# Fitting a nanobody to a universal stress protein

The surface covered by this nanobody was mostly helical. A short helix and its flanking loops presented a phenylalanine, isoleucines and exposed backbone groups, while a neighboring helix offered a tyrosine and a methionine among glutamates. The target was a nucleotide-binding universal stress protein of the UspA family, from Bacillaceae.

Target sequence: MKKKYLVPVDGSDHSLRALEYAIEHAKETGSGILLVHVQPEYNTHNIRRFITKEQIKEYQQEMAEEAFRATEPLLAQSDVPAEKVMLTGIASDEICRLARTEKVKGIIMGSRGLGRVKGSVLGSISYSVLHTADVPVTVVP

Starting nanobody: QLQLVESGGGLVQAGGSMRLSCAASRNIDNYVIGWHRQAPGKQRELVAKIVHKLTDYADSVKGRFTISRDNTKNTVYLQMNSLKVEDTAVYYCAAIMMDTDARYWGQGTQVTVSS

This is the structural model for those sequences.
């Protein structure tokens, strides 16, 4: 089976730049891409009193669809095979678990996600992935 | 801190219409926004809520009230049609931040429906 690079996406410019790098690298190595989007559980007291579990699930699905839709222009420019996976949980944990179970070649991710201030060091997710992953991790600025 | 300011309340005859506005002091994309009301001597009740594109309504207002948002103005609206005297209440805007579970309230706006 063709090996894949795991690319976390959240719709941010940083994640899309990471995907662009991953597509180029996958072309050069004859590899595929596994896109992943991780949504939080949203199980706190006020949220659960205000919206139902079904409404939370619908929100999570819509946010994942938006993140994947943002990738479509880049993916359409290449013949690199791409698969999409949505997960729920703590982002760094789910990313590293998926990398292990799918036996990916490596993780290619943005240095930051949505809302980070320009000039900041690594975001919390990329920092945690670097410390936890069993495979090479490439952080794209 | 998120600040919420309600406007648009007032006096209206039964059968009439009114639109309430809830202006937020910053971007509200990551919030659940709701309209609540409290009639004299009653407990505050949720009337309508919106998160992203998803909306929900109390049974007593379904088909008459519509919640919507304009993200370019950081504003949530409650369009109230076919108003009844029973809709008389102070209407409050509330927000819950999805990431931190922090809750915020506006000051309220009075809606009075006369027969």
């Amino acid at each position: 089976m063709k090996k894949k690079y795991l690319v976390p996406v959240d719709g941010s410019d940083h994640s899309l730049r990471a995907l662009e790098y991953a597509i180029e690298h996958a072309k050069e190595t004859g590899s595929g891409i596994l896109l992943v989007h991780v949504q939080p559980e949203y199980n706190t007291h006020n949220i659960r009193r205000f919206i139902t579990k079904e409404q939370i699930k619908e929100y999570q699905q819509e946010m994942a669809e938006e993140a994947f839709r943002a990738t479509e222009p880049l993916l359409a420019q290449s013949d690199v095979p791409a698969e999409k996976v949505m997960l729920t949980g703590i982002a760094s944990d789910e990313i590293c678990r998926l990398a292990r179970t799918e036996k990916v070649k490596g993780i290619i991710m943005g240095s930051r996600g949505l809302g980070r201030v320009k000039g900041s060091v690594l975001g919390s997710i990329s920092y945690s992935v670097l410390h936890t992953a069993d495979v090479p991790v490439t952080v794209v600025p | 801190q998120l600040q919420l300011v309600e406007s648009g309340g007032g006096l209206v005859q039964a059968g009439g219409s009114m639109r309430l506005s809830c202006a937020a002091s910053r971007n509200i994309d990551n919030y659940v926004i709701g309209w609540h009301r409290q009639a004299p001597g009653k407990q505050r009740e949720l009337v309508a809520k919106i998160v992203h594109k998803l909306t929900d309504y109390a049974d007593s207002v379904k088909g008459r009230f519509t919640i919507s948002r304009d993200n370019t103005k950081n504003t949530v609206y409650l369009q109230m049609n076919s108003l009844k005297v029973e809709d008389t209440a102070v209407y409050y805007c509330a927000a819950i931040m999805m990431d931190t579970d922090a809750r915020y309230w506006g000051q309220g706006t009075q809606v009075t429906v006369s027969s």

Every structure here was computed, and every outcome came from comparing modelled interfaces, with nothing measured in the lab. Each step mutated the template, meaning the best design up to that point. Numbering runs sequentially along each chain, without an antibody scheme, and CDR1, CDR2 and CDR3 are the nanobody's binding loops.

## Step 1: G34Q

The CDR1 mutation G34Q decreased predicted affinity. The glycine had only grazed the target's F50, and the glutamine variant could not be placed reliably on the target. A longer, polar side chain may have crowded the phenylalanine ring, though there were no dependable contacts to confirm this. The template kept G34.

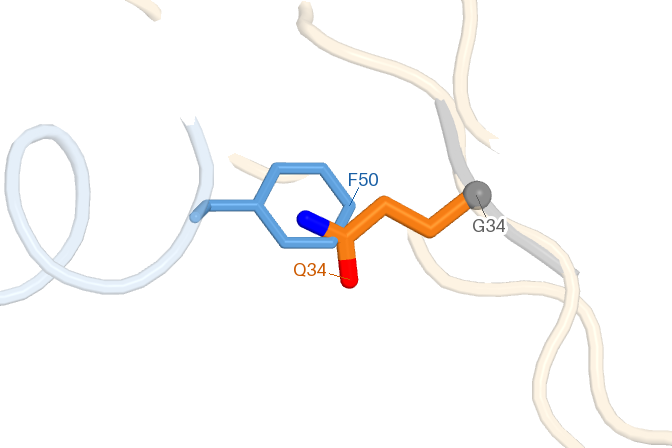
G34Q laid onto the earlier design's pose near target F50, with the old side chain in gray, the new one in orange and the target in blue. Here and below, any dashes link polar atoms that lie close in one sampled model; the description keeps to bonds found in a majority of the models.

## Step 2: R103L

With R103L in CDR3, predicted affinity increased sharply. Arginine had made only glancing contact with target N46, whereas leucine packed against both N46 and F50. A compact hydrocarbon probably suited the aromatic ring better than a long, charged side chain did. Although the binder's K49 lost its packing against target I51, this variant became the template.

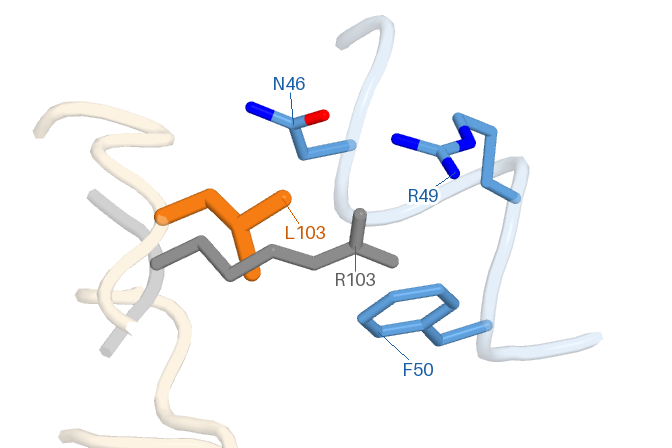
R103L beside target residues N46, R49 and F50.

## Step 3: N30T and I96L

Pairing N30T in CDR1 with I96L in CDR3 left predicted affinity about the same. Threonine, like asparagine, just brushed target Y59. Leucine at 96 still touched target N46 and I47 but traded F50 for I51. Elsewhere, binder M98 gained target I47, and binder L54 lost target Y59. The packing seemed to have been rearranged without net benefit, and neither mutation was kept.

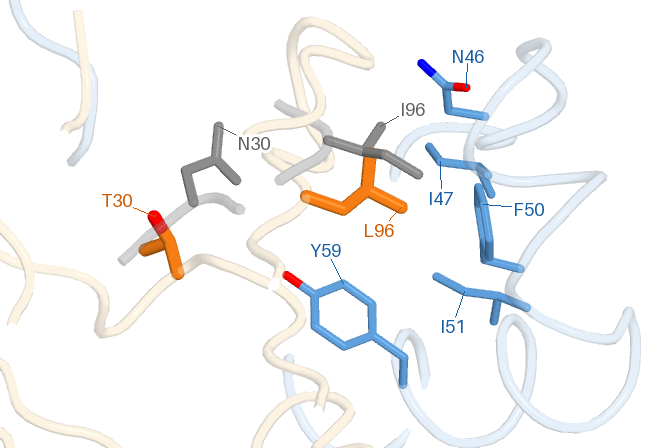
I96L and N30T with target residues N46, I47, F50, I51 and Y59.

## Step 4: D101I

Predicted affinity decreased steeply with D101I in CDR3. The aspartate had hydrogen-bonded to target T44 and to the backbone of H45, N46 and I47. Those backbone groups lay at the start of a helix, where free amide hydrogens welcome a negatively charged partner, an arrangement called a helix cap. Isoleucine's side chain cannot accept hydrogen bonds, which may explain why no convincing complex emerged. D101 stayed.

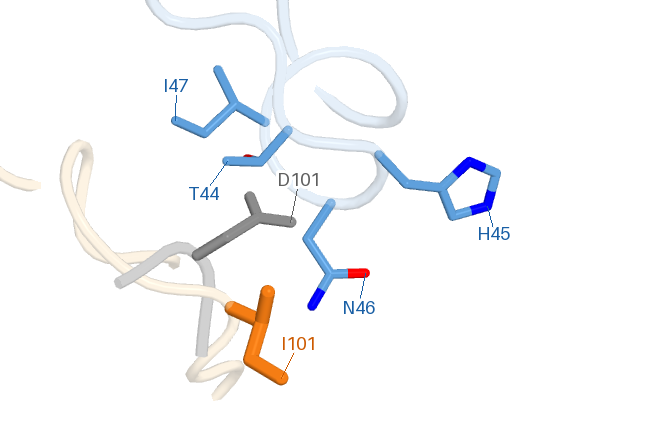
D101I next to target residues T44, H45, N46 and I47.

## Step 5: D101H

D101H, at the same CDR3 position, caused a large decrease in predicted affinity. The aspartate's bonds to the start of the target helix gave way to an uncertain binding arrangement. Histidine can form hydrogen bonds, but its bulky, mostly neutral ring was probably a poor substitute for a small carboxylate. The template was unchanged.

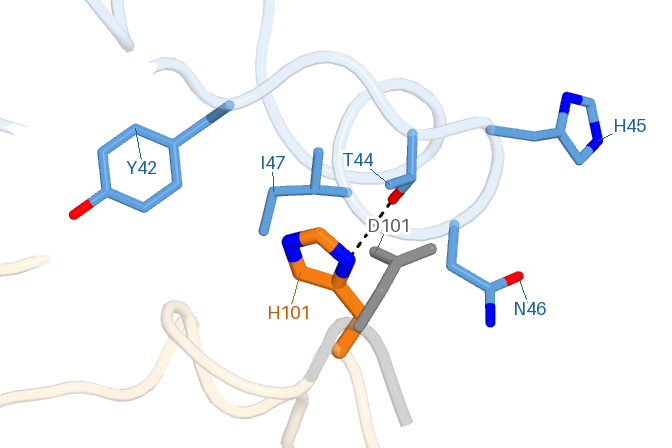
D101H with target residues Y42, T44, H45, N46 and I47.

## Step 6: K53G

The CDR2 mutation K53G made little difference to predicted affinity. Lysine had formed a salt bridge with target E66, and glycine made no lasting contact. Meanwhile, binder D56 gained packing against target Q55, and contact with target I47 passed from binder I96 to M98. The salt bridge apparently added little, as is common when water competes for the charges. The template retained K53.

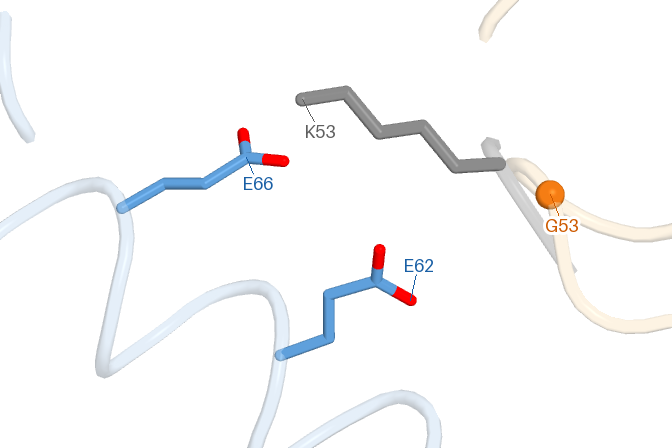
K53G near target residues E62 and E66.

## Step 7: L54F

Predicted affinity held roughly steady with L54F in CDR2. Leucine had rested against target E58 and Y59, while phenylalanine lay against E58 and E62. The larger ring exchanged one neighbor for another, apparently without finding a better fit along this acidic stretch, and it was not carried forward.

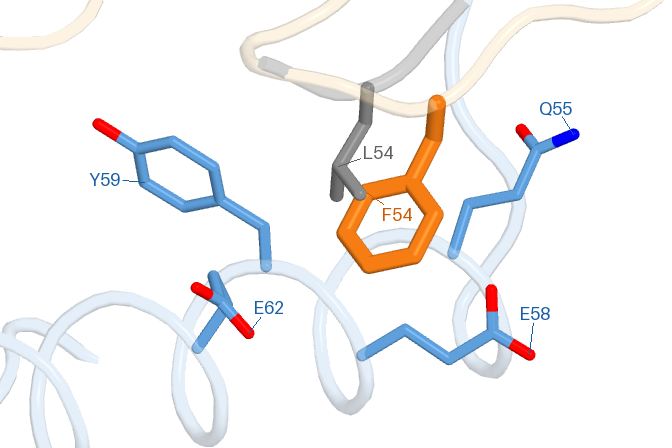
L54F among target residues Q55, E58, Y59 and E62.

## Step 8: D101L and L103W

Together, the CDR3 mutations D101L and L103W greatly decreased predicted affinity. In the template, D101 had capped the target's short helix and L103 had covered target N46 and F50. The variant had no trustworthy placement. Given steps 4 and 5, losing the aspartate could have been enough, so tryptophan's own effect remained unknown. Both mutations were dropped.

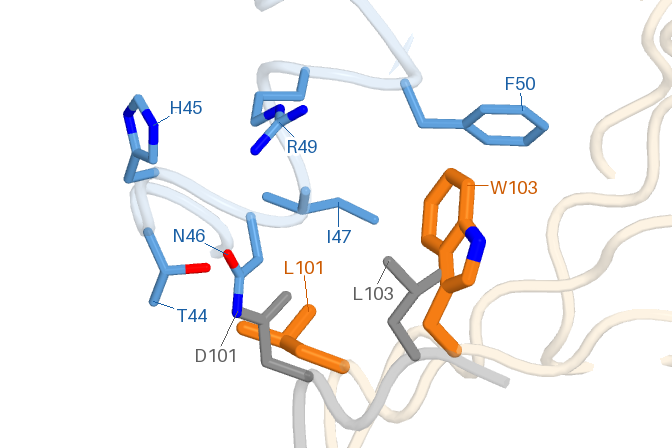
D101L and L103W with target residues T44, H45, N46, I47, R49 and F50.

## Step 9: H52N and M98R

Combining H52N in CDR2 with M98R in CDR3 brought a steep decrease in predicted affinity. H52 had lain against target Y59, E62, M63 and E66, with a hydrogen bond to E66, and M98 had touched target Y42 and Y59. Asparagine may have been too small, or arginine's charge unwelcome beside the tyrosines. With no reliable complex and neither mutation tested alone, the cause stayed open, and neither was kept.

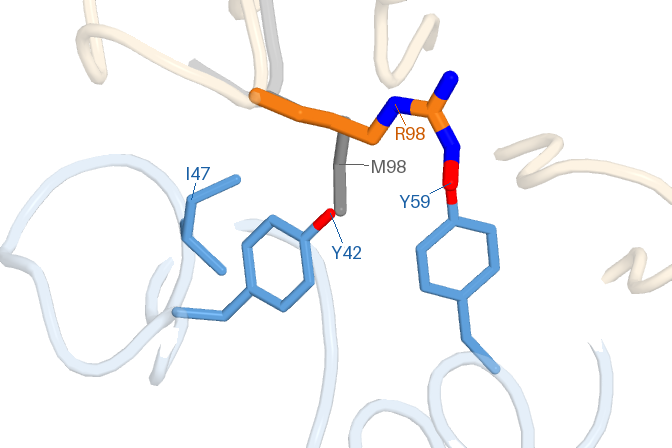
M98R near target residues Y42, I47 and Y59.

## Step 10: V32I

V32I in CDR1 increased predicted affinity. Valine had touched target I51, and isoleucine kept that contact while also reaching I47. Isoleucine has the same branching near the backbone and one more carbon, so it probably filled a small gap against the hydrophobic patch. I32 joined L103 in the template.

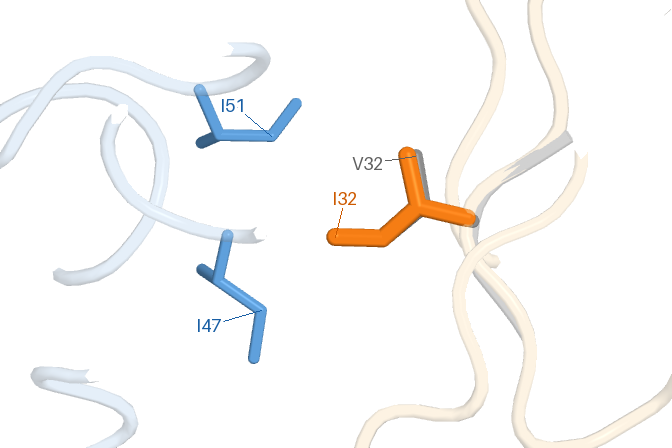
V32I beside target residues I47 and I51.

## Step 11: K49I and I96V

Predicted affinity increased when K49I in CDR2 was combined with I96V in CDR3. Lysine had touched target I51 and hydrogen-bonded to Q55 and the backbone of F50. Isoleucine gave up those bonds and packed against F50 and I51. Valine at 96 preserved the contacts with target N46, I47 and F50.

Binder I32 also gained target F50, and binder L54 exchanged target Y59 for Q55. A more hydrophobic enclosure around F50 was a plausible explanation, although neither mutation could be credited separately. Both entered the template.

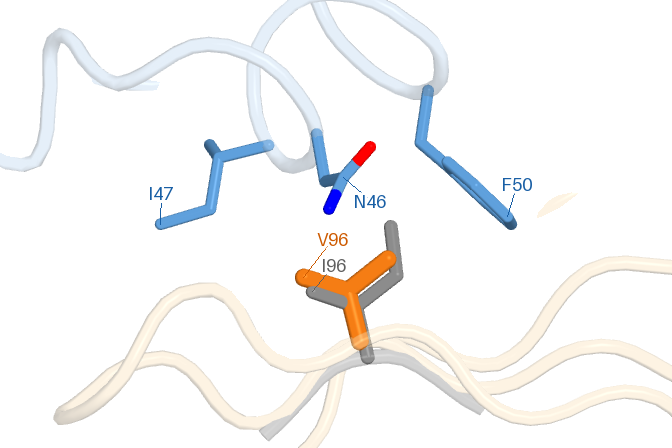
I96V with target residues N46, I47 and F50.

## Step 12: K53N

After K53N in CDR2, predicted affinity was essentially unchanged. In this template, lysine formed salt bridges with target E62 and E66, whereas asparagine scarcely reached either. As with glycine, the result suggested that the positive charge was dispensable. The template stayed as it was.

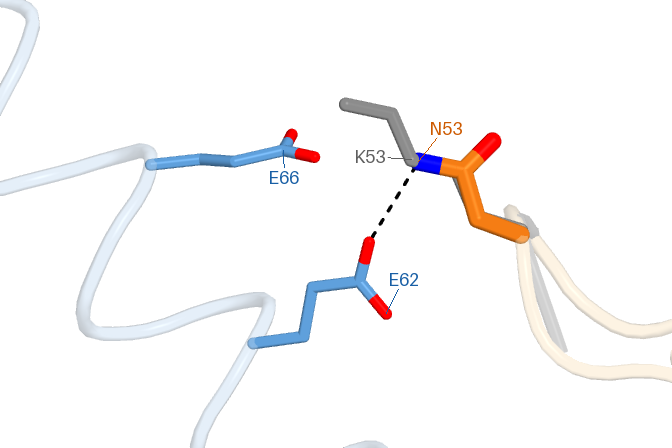
K53N alongside target residues E62 and E66.

## Step 13: K53P

At the same position, K53P decreased predicted affinity. Proline replaced the salt bridges with packing against target E62. Next door, binder H52 lost its contacts with target Y59 and M63 and its hydrogen bond to E66. Since glycine and asparagine had been tolerated, the likelier cause was proline's rigid backbone displacing H52, rather than the missing charge. The mutation was discarded.

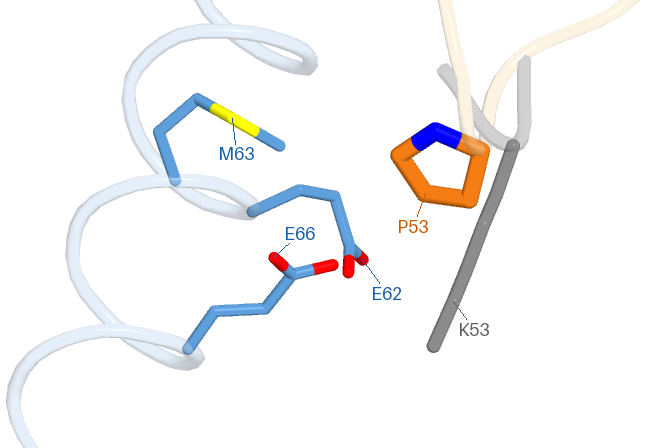
K53P with target residues E62, M63 and E66.

## Step 14: D101Y

A decrease in predicted affinity followed D101Y in CDR3. Tyrosine packed against target Y42, T44 and I47, and its backbone still bonded to N46, but the hydrogen bonds to T44 and the helix backbone were gone. Binder M98 gained target I47, and binder L103 gained target R49. This added packing may have made the loss milder than with other replacements for D101, though the template had also changed since those steps. The aspartate remained.

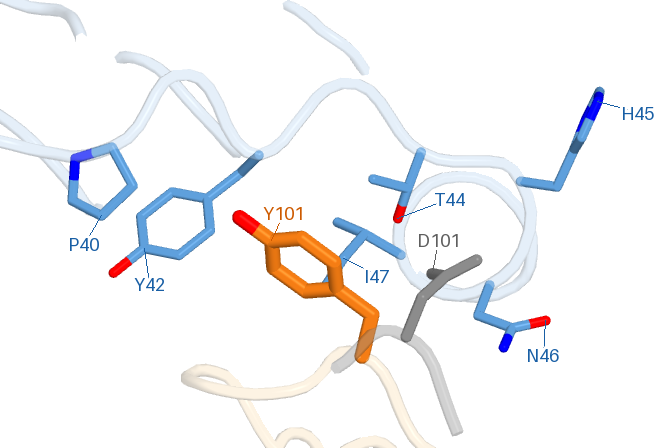
D101Y among target residues P40, Y42, T44, H45, N46 and I47.

## Step 15: L54N and M98G

L54N in CDR2 and M98G in CDR3 together decreased predicted affinity by a wide margin. Leucine had rested on target Q55 and E58, and methionine on target Y42 and Y59. The variant settled into no dependable position. Removing hydrophobic surface from both loops probably cost packing, but the effects could not be separated. Neither mutation was retained.

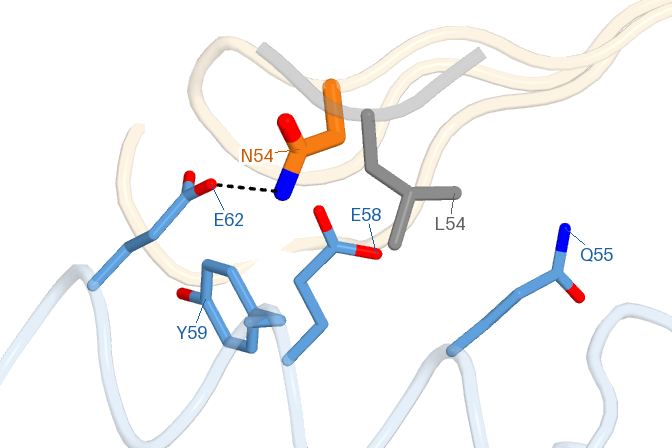
L54N near target residues Q55, E58, Y59 and E62.

## The best design: V32I, K49I, I96V and R103L

The template from step 11 ranked highest, with a large increase in predicted affinity over the starting nanobody and a confidently modelled interface.

Final nanobody: QLQLVESGGGLVQAGGSMRLSCAASRNIDNYIIGWHRQAPGKQRELVAIIVHKLTDYADSVKGRFTISRDNTKNTVYLQMNSLKVEDTAVYYCAAVMMDTDALYWGQGTQVTVSS

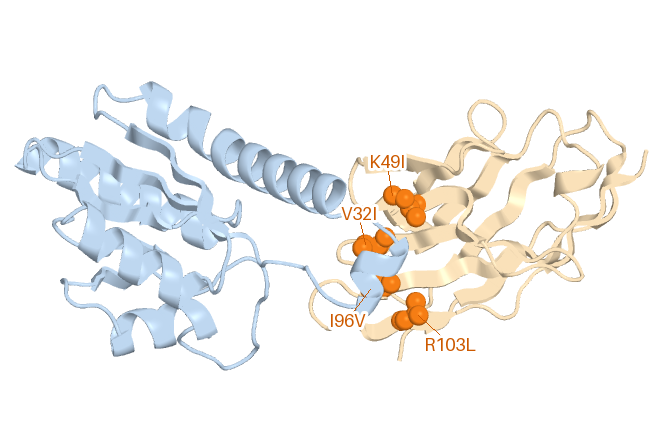
The whole final complex, with the target in pale blue, the binder in pale orange and the side chains that differ from the start as orange spheres.

## What this target wants from a binder

The predictions favored compact hydrophobic side chains around the target's I47, F50 and I51. Leucine at binder position 103 and isoleucine at 32 each helped alone, and I49 with V96 helped as a pair. Binder H36, L46 and A94 completed the surroundings of F50, and glycine was preferred to glutamine at nearby position 34.

At binder position 101, the predictions favored aspartate, whose carboxylate capped the target's short helix. None of the aliphatic or aromatic replacements tried matched it.

Binder H52, L54 and M98 packed along the neighboring helix, with M98 also reaching target Y42. Both paired mutations that removed M98 fared badly, so keeping methionine there, histidine at 52 and leucine or phenylalanine at 54 was the cautious reading. Position 53 accepted lysine, glycine or asparagine. The changes to avoid, by these predictions, were proline at 53, glutamine at 34, shrinking or charging the packing residues in combination, and giving up the aspartate at 101.